Substitutions in a minibinder against the Clp protease proteolytic subunit

The target is the ATP-dependent Clp protease proteolytic subunit from Pseudonocardiaceae.

Target sequence: MAASYSDPLFGRMFEGRIVVLGGEVDDTVAGAIVSQLVLLDRASPTEDIRLYITSPGGSLSAGFAIHDAMNQVSADVSTWAVGFVGSVAQFLLCAGAPGKRYALPTARIAMRQPRPTLPATDVAAHSDLYEGWQRELVELTARRTGRDPATVARDLRDGRTMSAMEAKEYGIVDHVVAATRSAPQNN

Starting binder sequence: STNELYKLFGKILFSEVYSYLKSRGEDKKADELEKAFKEYLKTNVNLNTLMDFADKILEIINK

The predicted pose of the binder on its target:
Amino acid sequence: MAASYSDPLFGRMFEGRIVVLGGEVDDTVAGAIVSQLVLLDRASPTEDIRLYITSPGGSLSAGFAIHDAMNQVSADVSTWAVGFVGSVAQFLLCAGAPGKRYALPTARIAMRQPRPTLPATDVAAHSDLYEGWQRELVELTARRTGRDPATVARDLRDGRTMSAMEAKEYGIVDHVVAATRSAPQNN
Amino acid sequence: STNELYKLFGKILFSEVYSYLKSRGEDKKADELEKAFKEYLKTNVNLNTLMDFADKILEIINK
Repeated sequence: MAASYSDPLFGRMFEGRIVVLGGEVDDTVAGAIVSQLVLLDRASPTEDIRLYITSPGGSLSAGFAIHDAMNQVSADVSTWAVGFVGSVAQFLLCAGAPGKRYALPTARIAMRQPRPTLPATDVAAHSDLYEGWQRELVELTARRTGRDPATVARDLRDGRTMSAMEAKEYGIVDHVVAATRSAPQNN
Repeated sequence: STNELYKLFGKILFSEVYSYLKSRGEDKKADELEKAFKEYLKTNVNLNTLMDFADKILEIINK
């Protein structure tokens, strides 16, 4: 018997129902995240899944695929901000199950417009598509935070960066995790 | 393009589980997984069909 490095995704999934979104969001990362969410949900559709997020953002369309999976699965998906969480990753943070959105105490959360992944000439040719995605990002974020869409749009344009407590006050998360060195279950 | 995205997602899911099964010497289950993946690819795929594929994966694993 050998614990193979070819087994890291599957072994991690069954040990704790923990999914980690780290680094830039693209289609390959989204596929890994969606696959984990879907498999964990089908294995235990009534037990929470924990989605830890430490990511500067990335592709809007890949982010929406993760968002769709978070909403479609039967299990609640809790979200946990660790380190820096920006752009589309900040959107995914606020899209966690109601009451189950967390930030670690030193997390930094940035509202930033996702950057086009296409050359400027291709962006102009696809402007209606990007406008539609950006509008939906604003609307969904507004619903999830309770902020009006104009405020959300401005904060995304300006690159508003928040501490964990500011993100709670804004409505991006529900809880800031208390820092403790004693027991894992002291909240 | 949604169909192509979920073909990629299904491939990623298939590849991870296939690697797991092979690493454990579960060749028969890996063959069943390949058949299930081929069935997944036969039609337009989406998130719902990916979830159905996940159900099938769990049936195979839990035999």

All structures and binding outcomes here are a model's predictions, and none is measured.

Trial 1. With the starting binder as the baseline, what does Leu5Val/Leu13Met/Leu47Tyr do?

Result: It is predicted to diminish binding greatly. In the baseline, Leu5 and Leu13 of binder helix 1 touch target Asp27 and Ser35 respectively, while Leu47 of helix 3 lies against target Asp68, Ala69 and Gln72. The variant cannot be placed reliably on the target, so its contacts offer no explanation.

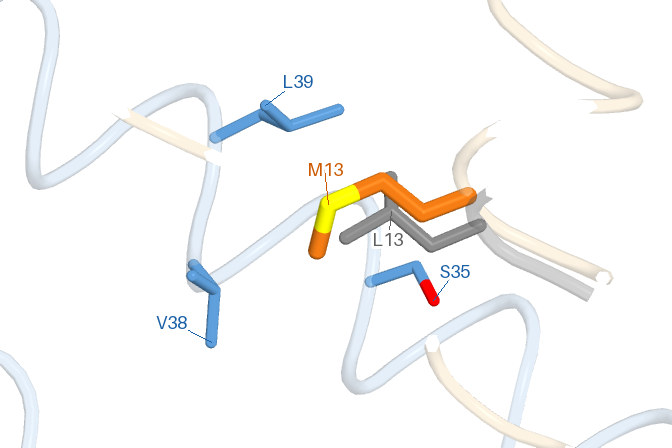
Leu13Met beside target Ser35, Val38 and Leu39, with the old side chain gray, the new one orange and target residues blue. These views use one predicted model apiece and draw its polar contacts as dashes; a bond that most other predictions lack is treated as absent in the text.

Trial 2. How does Leu8Met/Ala54Leu/Ile61Ala fare?

Result: It is far inferior by the score. Leu8 originally touches target Asp27, Ala54 sits against target Val38, Leu39 and Arg42, and Ile61 has no lasting contact. A leucine at 54 may crowd the helices apart, but there is no dependable model of the complex to confirm this.

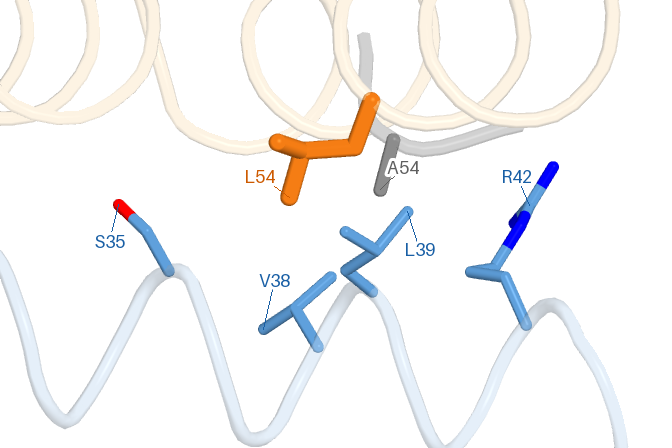
Ala54Leu with target Ser35, Val38, Leu39 and Arg42.

Trial 3. What follows from Leu13Met/Ile57Leu/Ile61Val?

Result: The modelled interaction gets stronger, and this becomes the baseline. Where Leu13 reached only target Ser35, the longer, flexible Met13 also reaches Val38 and Leu39. Leu57 keeps target Leu39, and both it and Val61 gain target Phe10. Elsewhere, Tyr20 adds target Pro8 and Gly11, while Ala54 eases away from target Val38 and Arg42. Better coverage of nonpolar surface probably explains the gain. Leu13Met also appears in trial 1, suggesting that its companions there caused that loss.

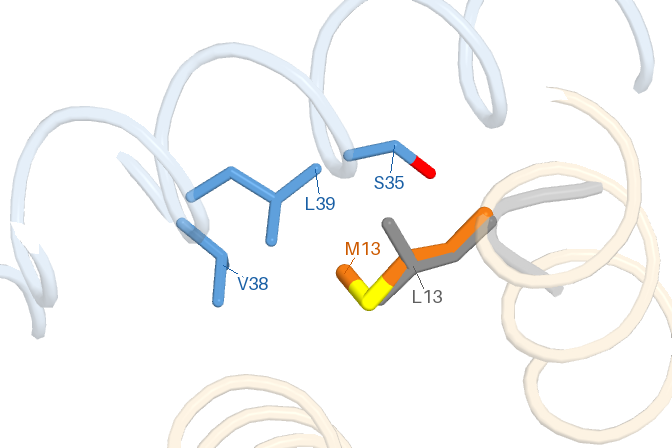
Leu13Met with target Ser35, Val38 and Leu39.

Trial 4. How does Phe9Ser/Asp55Lys/Leu58Met compare with the baseline?

Result: It is expected to reduce affinity. Phe9 covers target Ala30, Gly31, Val34 and Ala65, whose small side chains leave room for a ring. Serine trades that packing for a hydrogen bond to the target's Gly31 backbone and contact with its Ser35, and binder Leu8 and Ile12 lose contacts too. Lys55 replaces a salt bridge to target Arg42 with a like charge, whereas Met58 keeps leucine's partners. Positions 9 and 55 are thus the likelier causes.

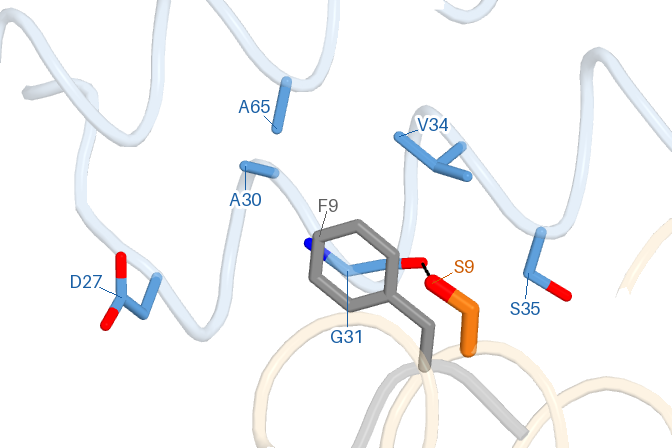
Phe9Ser with target Ala30, Gly31, Val34, Ser35 and Ala65.

Trial 5. What is the effect of Val17Ala/Ser23Arg/Asp55Asn?

Result: It is computed to be unfavorable. Neutral Asn55 still touches target Arg42 but cannot form the salt bridge, a plausible cost. Ala17 retains target Phe10, and Arg23 finds no stable partner where serine grazed target Pro8. Binder Tyr20 and Val61 also lose target Gly11 and Phe10, respectively.

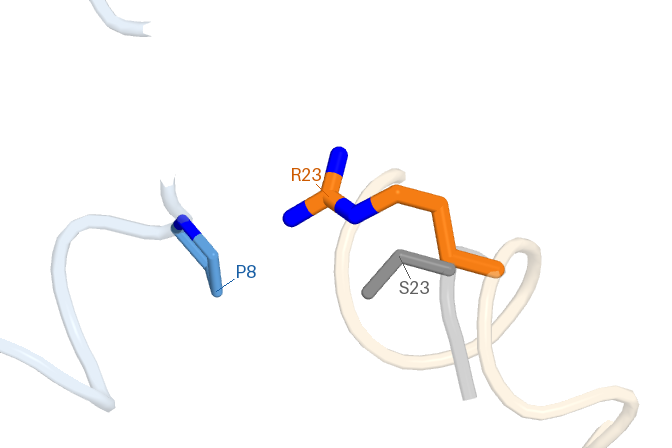
Ser23Arg with target Pro8.

Trial 6. What happens with Phe9Tyr/Met13Ile/Met51Tyr?

Result: The modelled interaction gets much weaker, and no convincing bound arrangement emerges. Tyrosine may force a hydroxyl into the nonpolar site of Phe9, branched isoleucine may lack the reach of Met13, or Tyr51 may fit poorly where methionine met target Val38, Arg42 and Gln72. These possibilities cannot be separated.

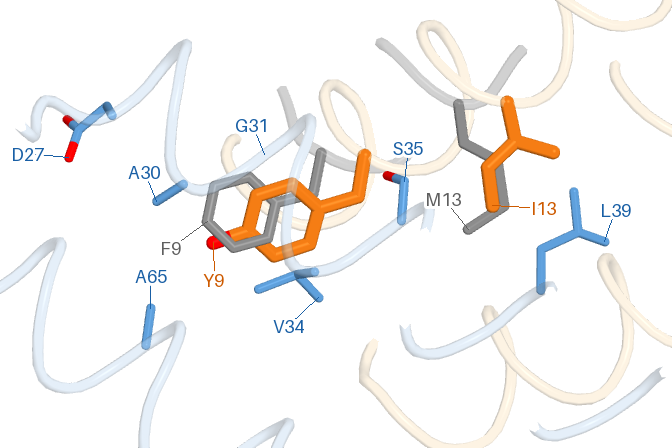
Phe9Tyr and Met13Ile with target Ala30, Gly31, Val34, Ser35, Leu39 and Ala65.

Trial 7. Where does Asp55Glu/Leu57Ile/Leu58Ile stand?

Result: It is about equal by the score, and the baseline stays. Glu55 touches target Arg42 without the salt bridge, Ile57 loses target Phe10, and Ile58 exchanges target Phe10 and Leu39 for Phe14. Ala54 settles against target Val38 and Leu39, so new packing may offset the losses.

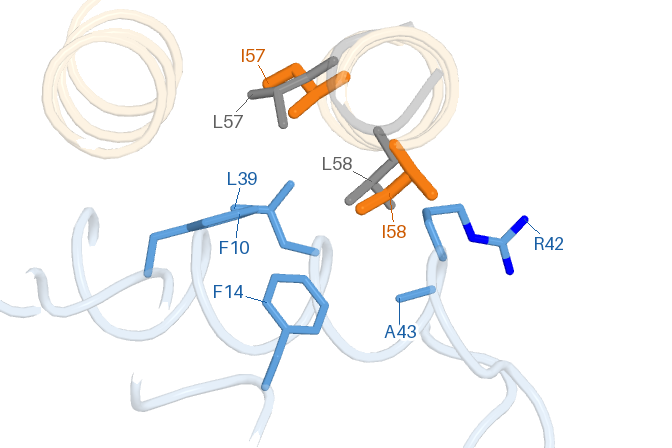
Leu58Ile and Leu57Ile with target Phe10, Phe14, Leu39, Arg42 and Ala43.

Trial 8. What comes of Leu5Arg/Tyr20Trp/Met51Phe?

Result: It is predicted to boost binding and is carried forward. Leu5 merely rested against target Asp27, whereas Arg5 pairs with that charge and hydrogen-bonds to target Ser61. Phe51 keeps target Val38, Arg42 and Gln72 and extends to Val73. Trp20 holds target Pro8 and Phe10 but loses Gly11. The charge pairing and fuller packing at 51 both plausibly help, though neither is tested alone.

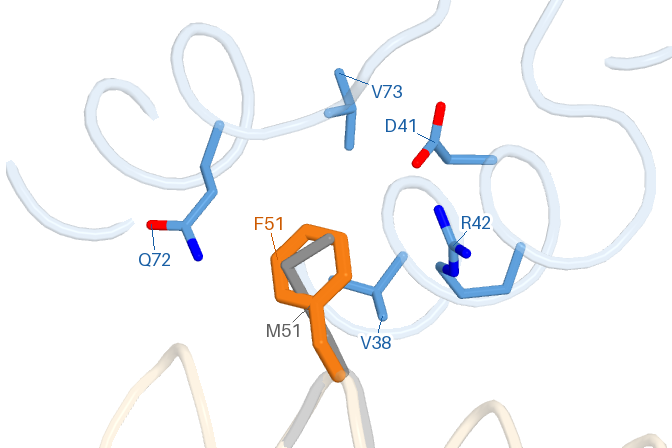
Met51Phe with target Val38, Asp41, Arg42, Gln72 and Val73.

Trial 9. How does the binder respond to Arg5Val/Val17Met/Trp20Ile?

Result: The set is expected to reduce affinity sharply. Short, nonpolar Val5 hardly reaches target Asp27 and forfeits both the salt bridge and the hydrogen bond to target Ser61. Ile20 contacts target Leu9 and Met13 instead of Pro8 and Phe10, while Met17 stays on target Phe10. Losing the polar links, the aromatic ring or both probably accounts for the drop.

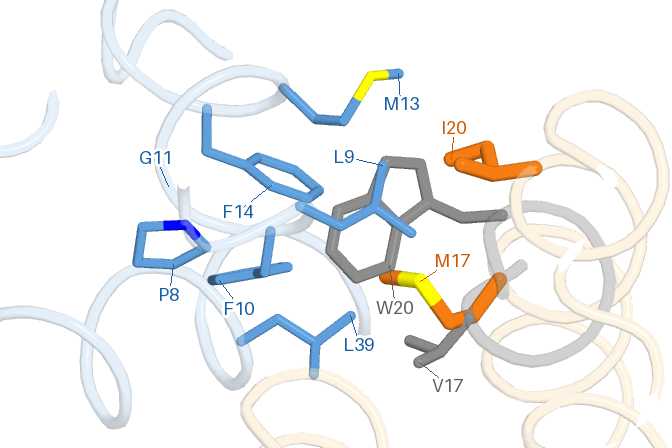
Trp20Ile and Val17Met with target Pro8, Leu9, Phe10 and Met13.

Trial 10. What does Ile12Val/Leu47Arg/Ala54Val do?

Result: It is computed to be highly unfavorable. In the baseline, Ile12 covers target Thr28 and Gly31, Leu47 meets target Asp68, Ala69 and Gln72, and Ala54 skims target Val38, Leu39 and Arg42. The variant's placement is too uncertain to interpret, although, as in trial 2, enlarging Ala54 accompanies a large loss.

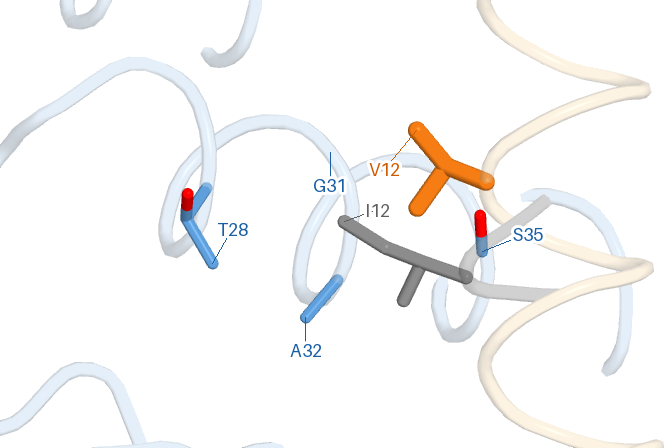
Ile12Val with target Thr28, Gly31, Ala32 and Ser35.

Trial 11. How does Glu16Met/Leu57Val/Val61Met fare?

Result: It is expected to enhance affinity and becomes the baseline. Glu16 touched target Leu9, while Met16 lies against target Phe10 and Gln36, where an uncharged chain probably suits the aromatic ring. Val57 keeps target Leu39, and Met61 only brushes target Phe10 and Phe14. Arg5 gains a hydrogen bond to the target's Ser61 backbone and Ile12 gains target Ala32, though Leu47 loses target Ala69, so the benefit may be distributed.

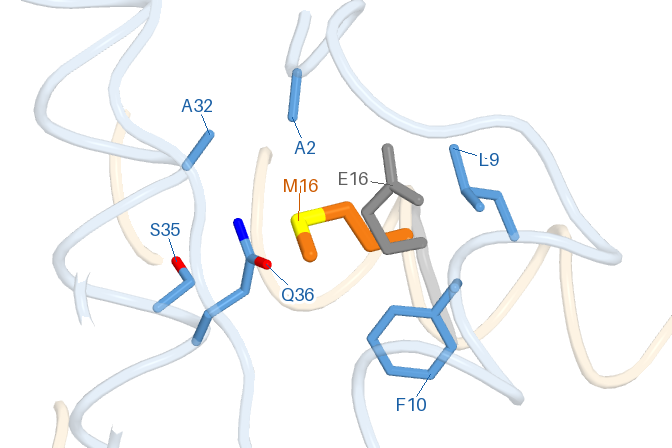
Glu16Met with target Leu9, Phe10 and Gln36.

Trial 12. What is the effect of Phe9Gln/Ser15Phe/Leu47Asp?

Result: It is far inferior by the score. Gln9 hydrogen-bonds to target Gly31 and Ser35 but abandons Ala30 and Ala65. Asp47 leaves target Asp68 and Gln72, perhaps through charge repulsion, and Arg5 loses its salt bridge and hydrogen bonds. New contacts, including Phe15 against target Tyr5, evidently do not compensate.

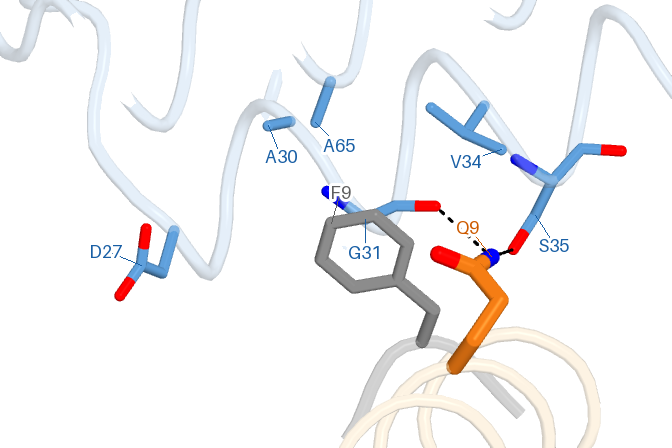
Phe9Gln with target Ala30, Gly31, Val34, Ser35 and Ala65.

Trial 13. What happens with Ile12Trp/Ser15Tyr/Leu47Glu?

Result: It is predicted to diminish binding greatly. Trp12 retains target Thr28, Gly31 and Ala32, but Arg5 loses its salt bridge and Phe9 loses target Ala30 and Ala65, as though the bulky indole lifts helix 1. Tyr15 has no lasting partner. Glu47 hydrogen-bonds to target Gln72 but leaves the like-charged Asp68.

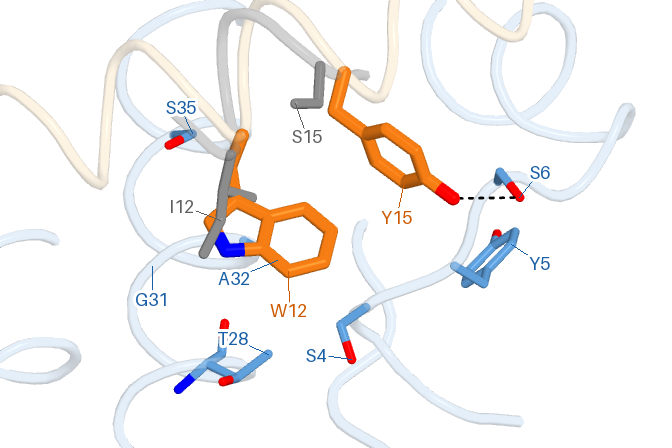
Ile12Trp and Ser15Tyr with target Tyr5, Thr28, Gly31 and Ala32.

Trial 14. How does Asn3Glu/Met13Leu/Phe51Met compare?

Result: The modelled interaction gets weaker. Position 3 stays off the interface, while restoring Leu13 loses its contact with target Val38 and restoring Met51 loses target Val73. Arg5 also loses its bond to the target's Ser61 backbone. This supports a contribution from Met13, Phe51 or both.

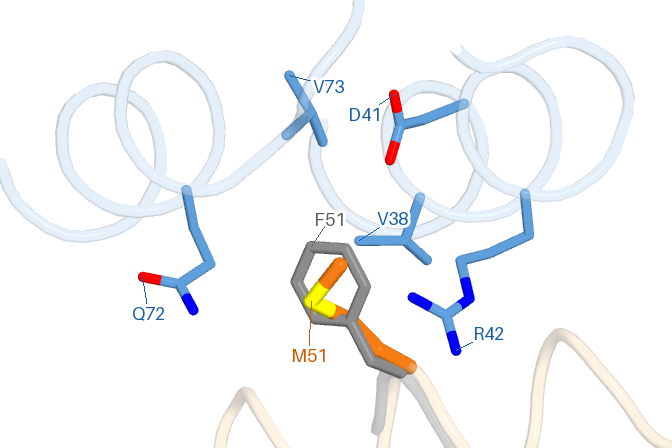
Phe51Met with target Val38, Arg42, Gln72 and Val73.

Trial 15. What follows from Ser19Met/Ser23His/Leu58Tyr?

Result: It is computed to be strongly unfavorable. Leu58 fits against target Leu39, Arg42 and Ala43, but tyrosine keeps only Ala43 and turns to target Phe14. Met19 only grazes the target, and His23 preserves contact with target Asp7. The lost packing at 58 is the likeliest cause, despite added contacts from binder Asp55 and Met61.

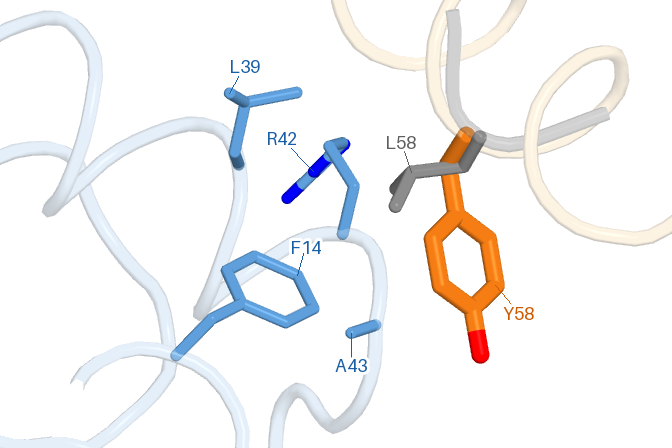
Leu58Tyr with target Phe14, Leu39, Arg42 and Ala43.

Trial 16. Where does Phe9Glu/Trp20Val/Leu58Glu stand?

Result: It is expected to reduce affinity severely, and the model finds no reliable binding mode. Putting carboxylates into the largely nonpolar sites of Phe9 and Leu58 is probably costly, and valine offers less surface than Trp20 laid over target Phe10 and Gly11.

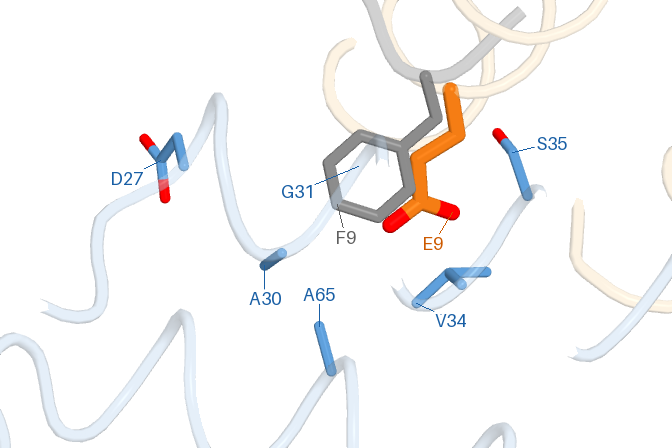
Phe9Glu with target Asp27, Ala30, Gly31, Val34 and Ala65.

Trial 17. What comes of Trp20Tyr/Lys38Arg/Lys63Arg?

Result: Predicted binding is essentially unchanged, and the baseline is kept. Tyr20 covers target Phe10 and Gly11 as tryptophan does, suggesting that either ring serves. Binder positions 38, in helix 2, and 63, at the chain's end, keep their charge and make no persistent target contact.

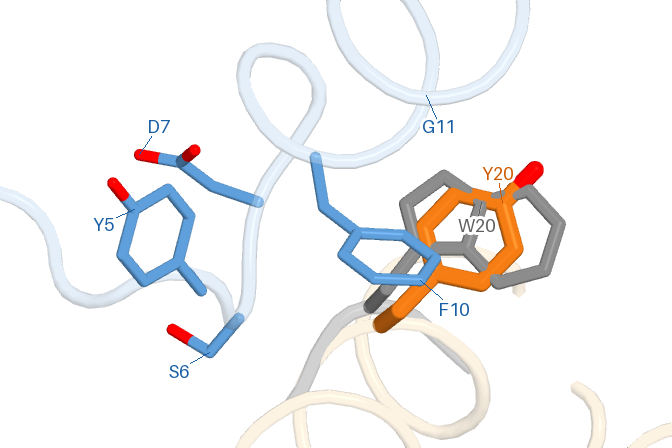
Trp20Tyr with target Asp7, Phe10 and Gly11.

Trial 18. What does Phe9Leu/Leu50Arg/Leu58Asn do?

Result: It is far inferior by the score, with no trustworthy complex to inspect. Leucine may underfill the site of Phe9, Arg50 brings charge to a position bordering target Val34 and Val38, and polar Asn58 replaces a side chain that covered target Leu39. Any of these could contribute.

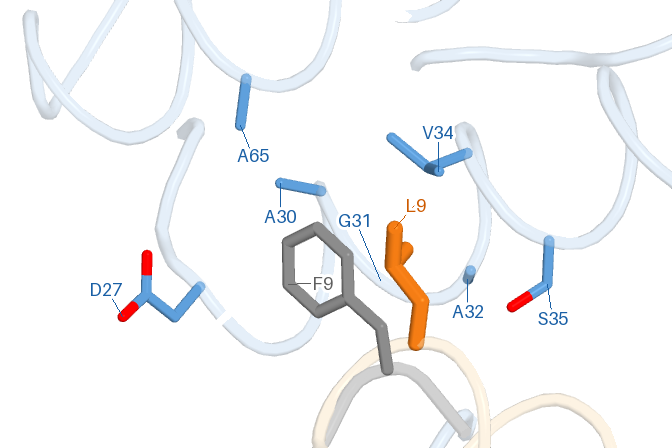
Phe9Leu, overlaid on the baseline's pose, with target Ala30, Gly31, Val34, Ser35 and Ala65.

The best design is that of trial 11, which is far superior to the start by the score and has a confidently predicted interface. It carries Leu5Arg/Leu13Met/Glu16Met/Tyr20Trp/Met51Phe/Ile57Val/Ile61Met.

Final binder sequence: STNERYKLFGKIMFSMVYSWLKSRGEDKKADELEKAFKEYLKTNVNLNTLFDFADKVLEIMNK

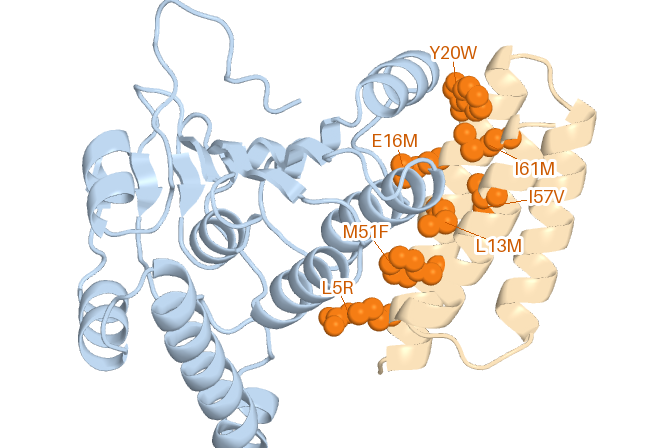
The whole final complex, with the target pale blue, the binder pale orange and side chains that differ from the start as orange spheres.

For this target, the predictions favor a mostly nonpolar face on binder helices 1 and 3, flanked by matched charges. On helix 1, they favor Arg5 against target Asp27 and Ser61, Phe9 over target Ala30, Gly31, Val34 and Ala65, and a medium-sized Ile12 alongside. Flexible methionines at 13 and 16 reach target Val38 and Phe10 respectively, and position 20 accepts tryptophan or tyrosine. On helix 3, they favor Leu47 and hydrogen-bonding Asn48 at target Gln72, Phe51 reaching target Val73, a small Ala54, an acidic residue at 55 beside target Arg42, and aliphatic side chains at 57 and 58 near target Leu39.

Because the substitutions come in groups, the cautions are inferences. The predictions disfavor replacing Phe9, even when new hydrogen bonds form, along with valine at 5, charge at 47, added bulk at 12 or 54, loss of the ring at 20 or the acid at 55, and tyrosine or polar side chains at 58.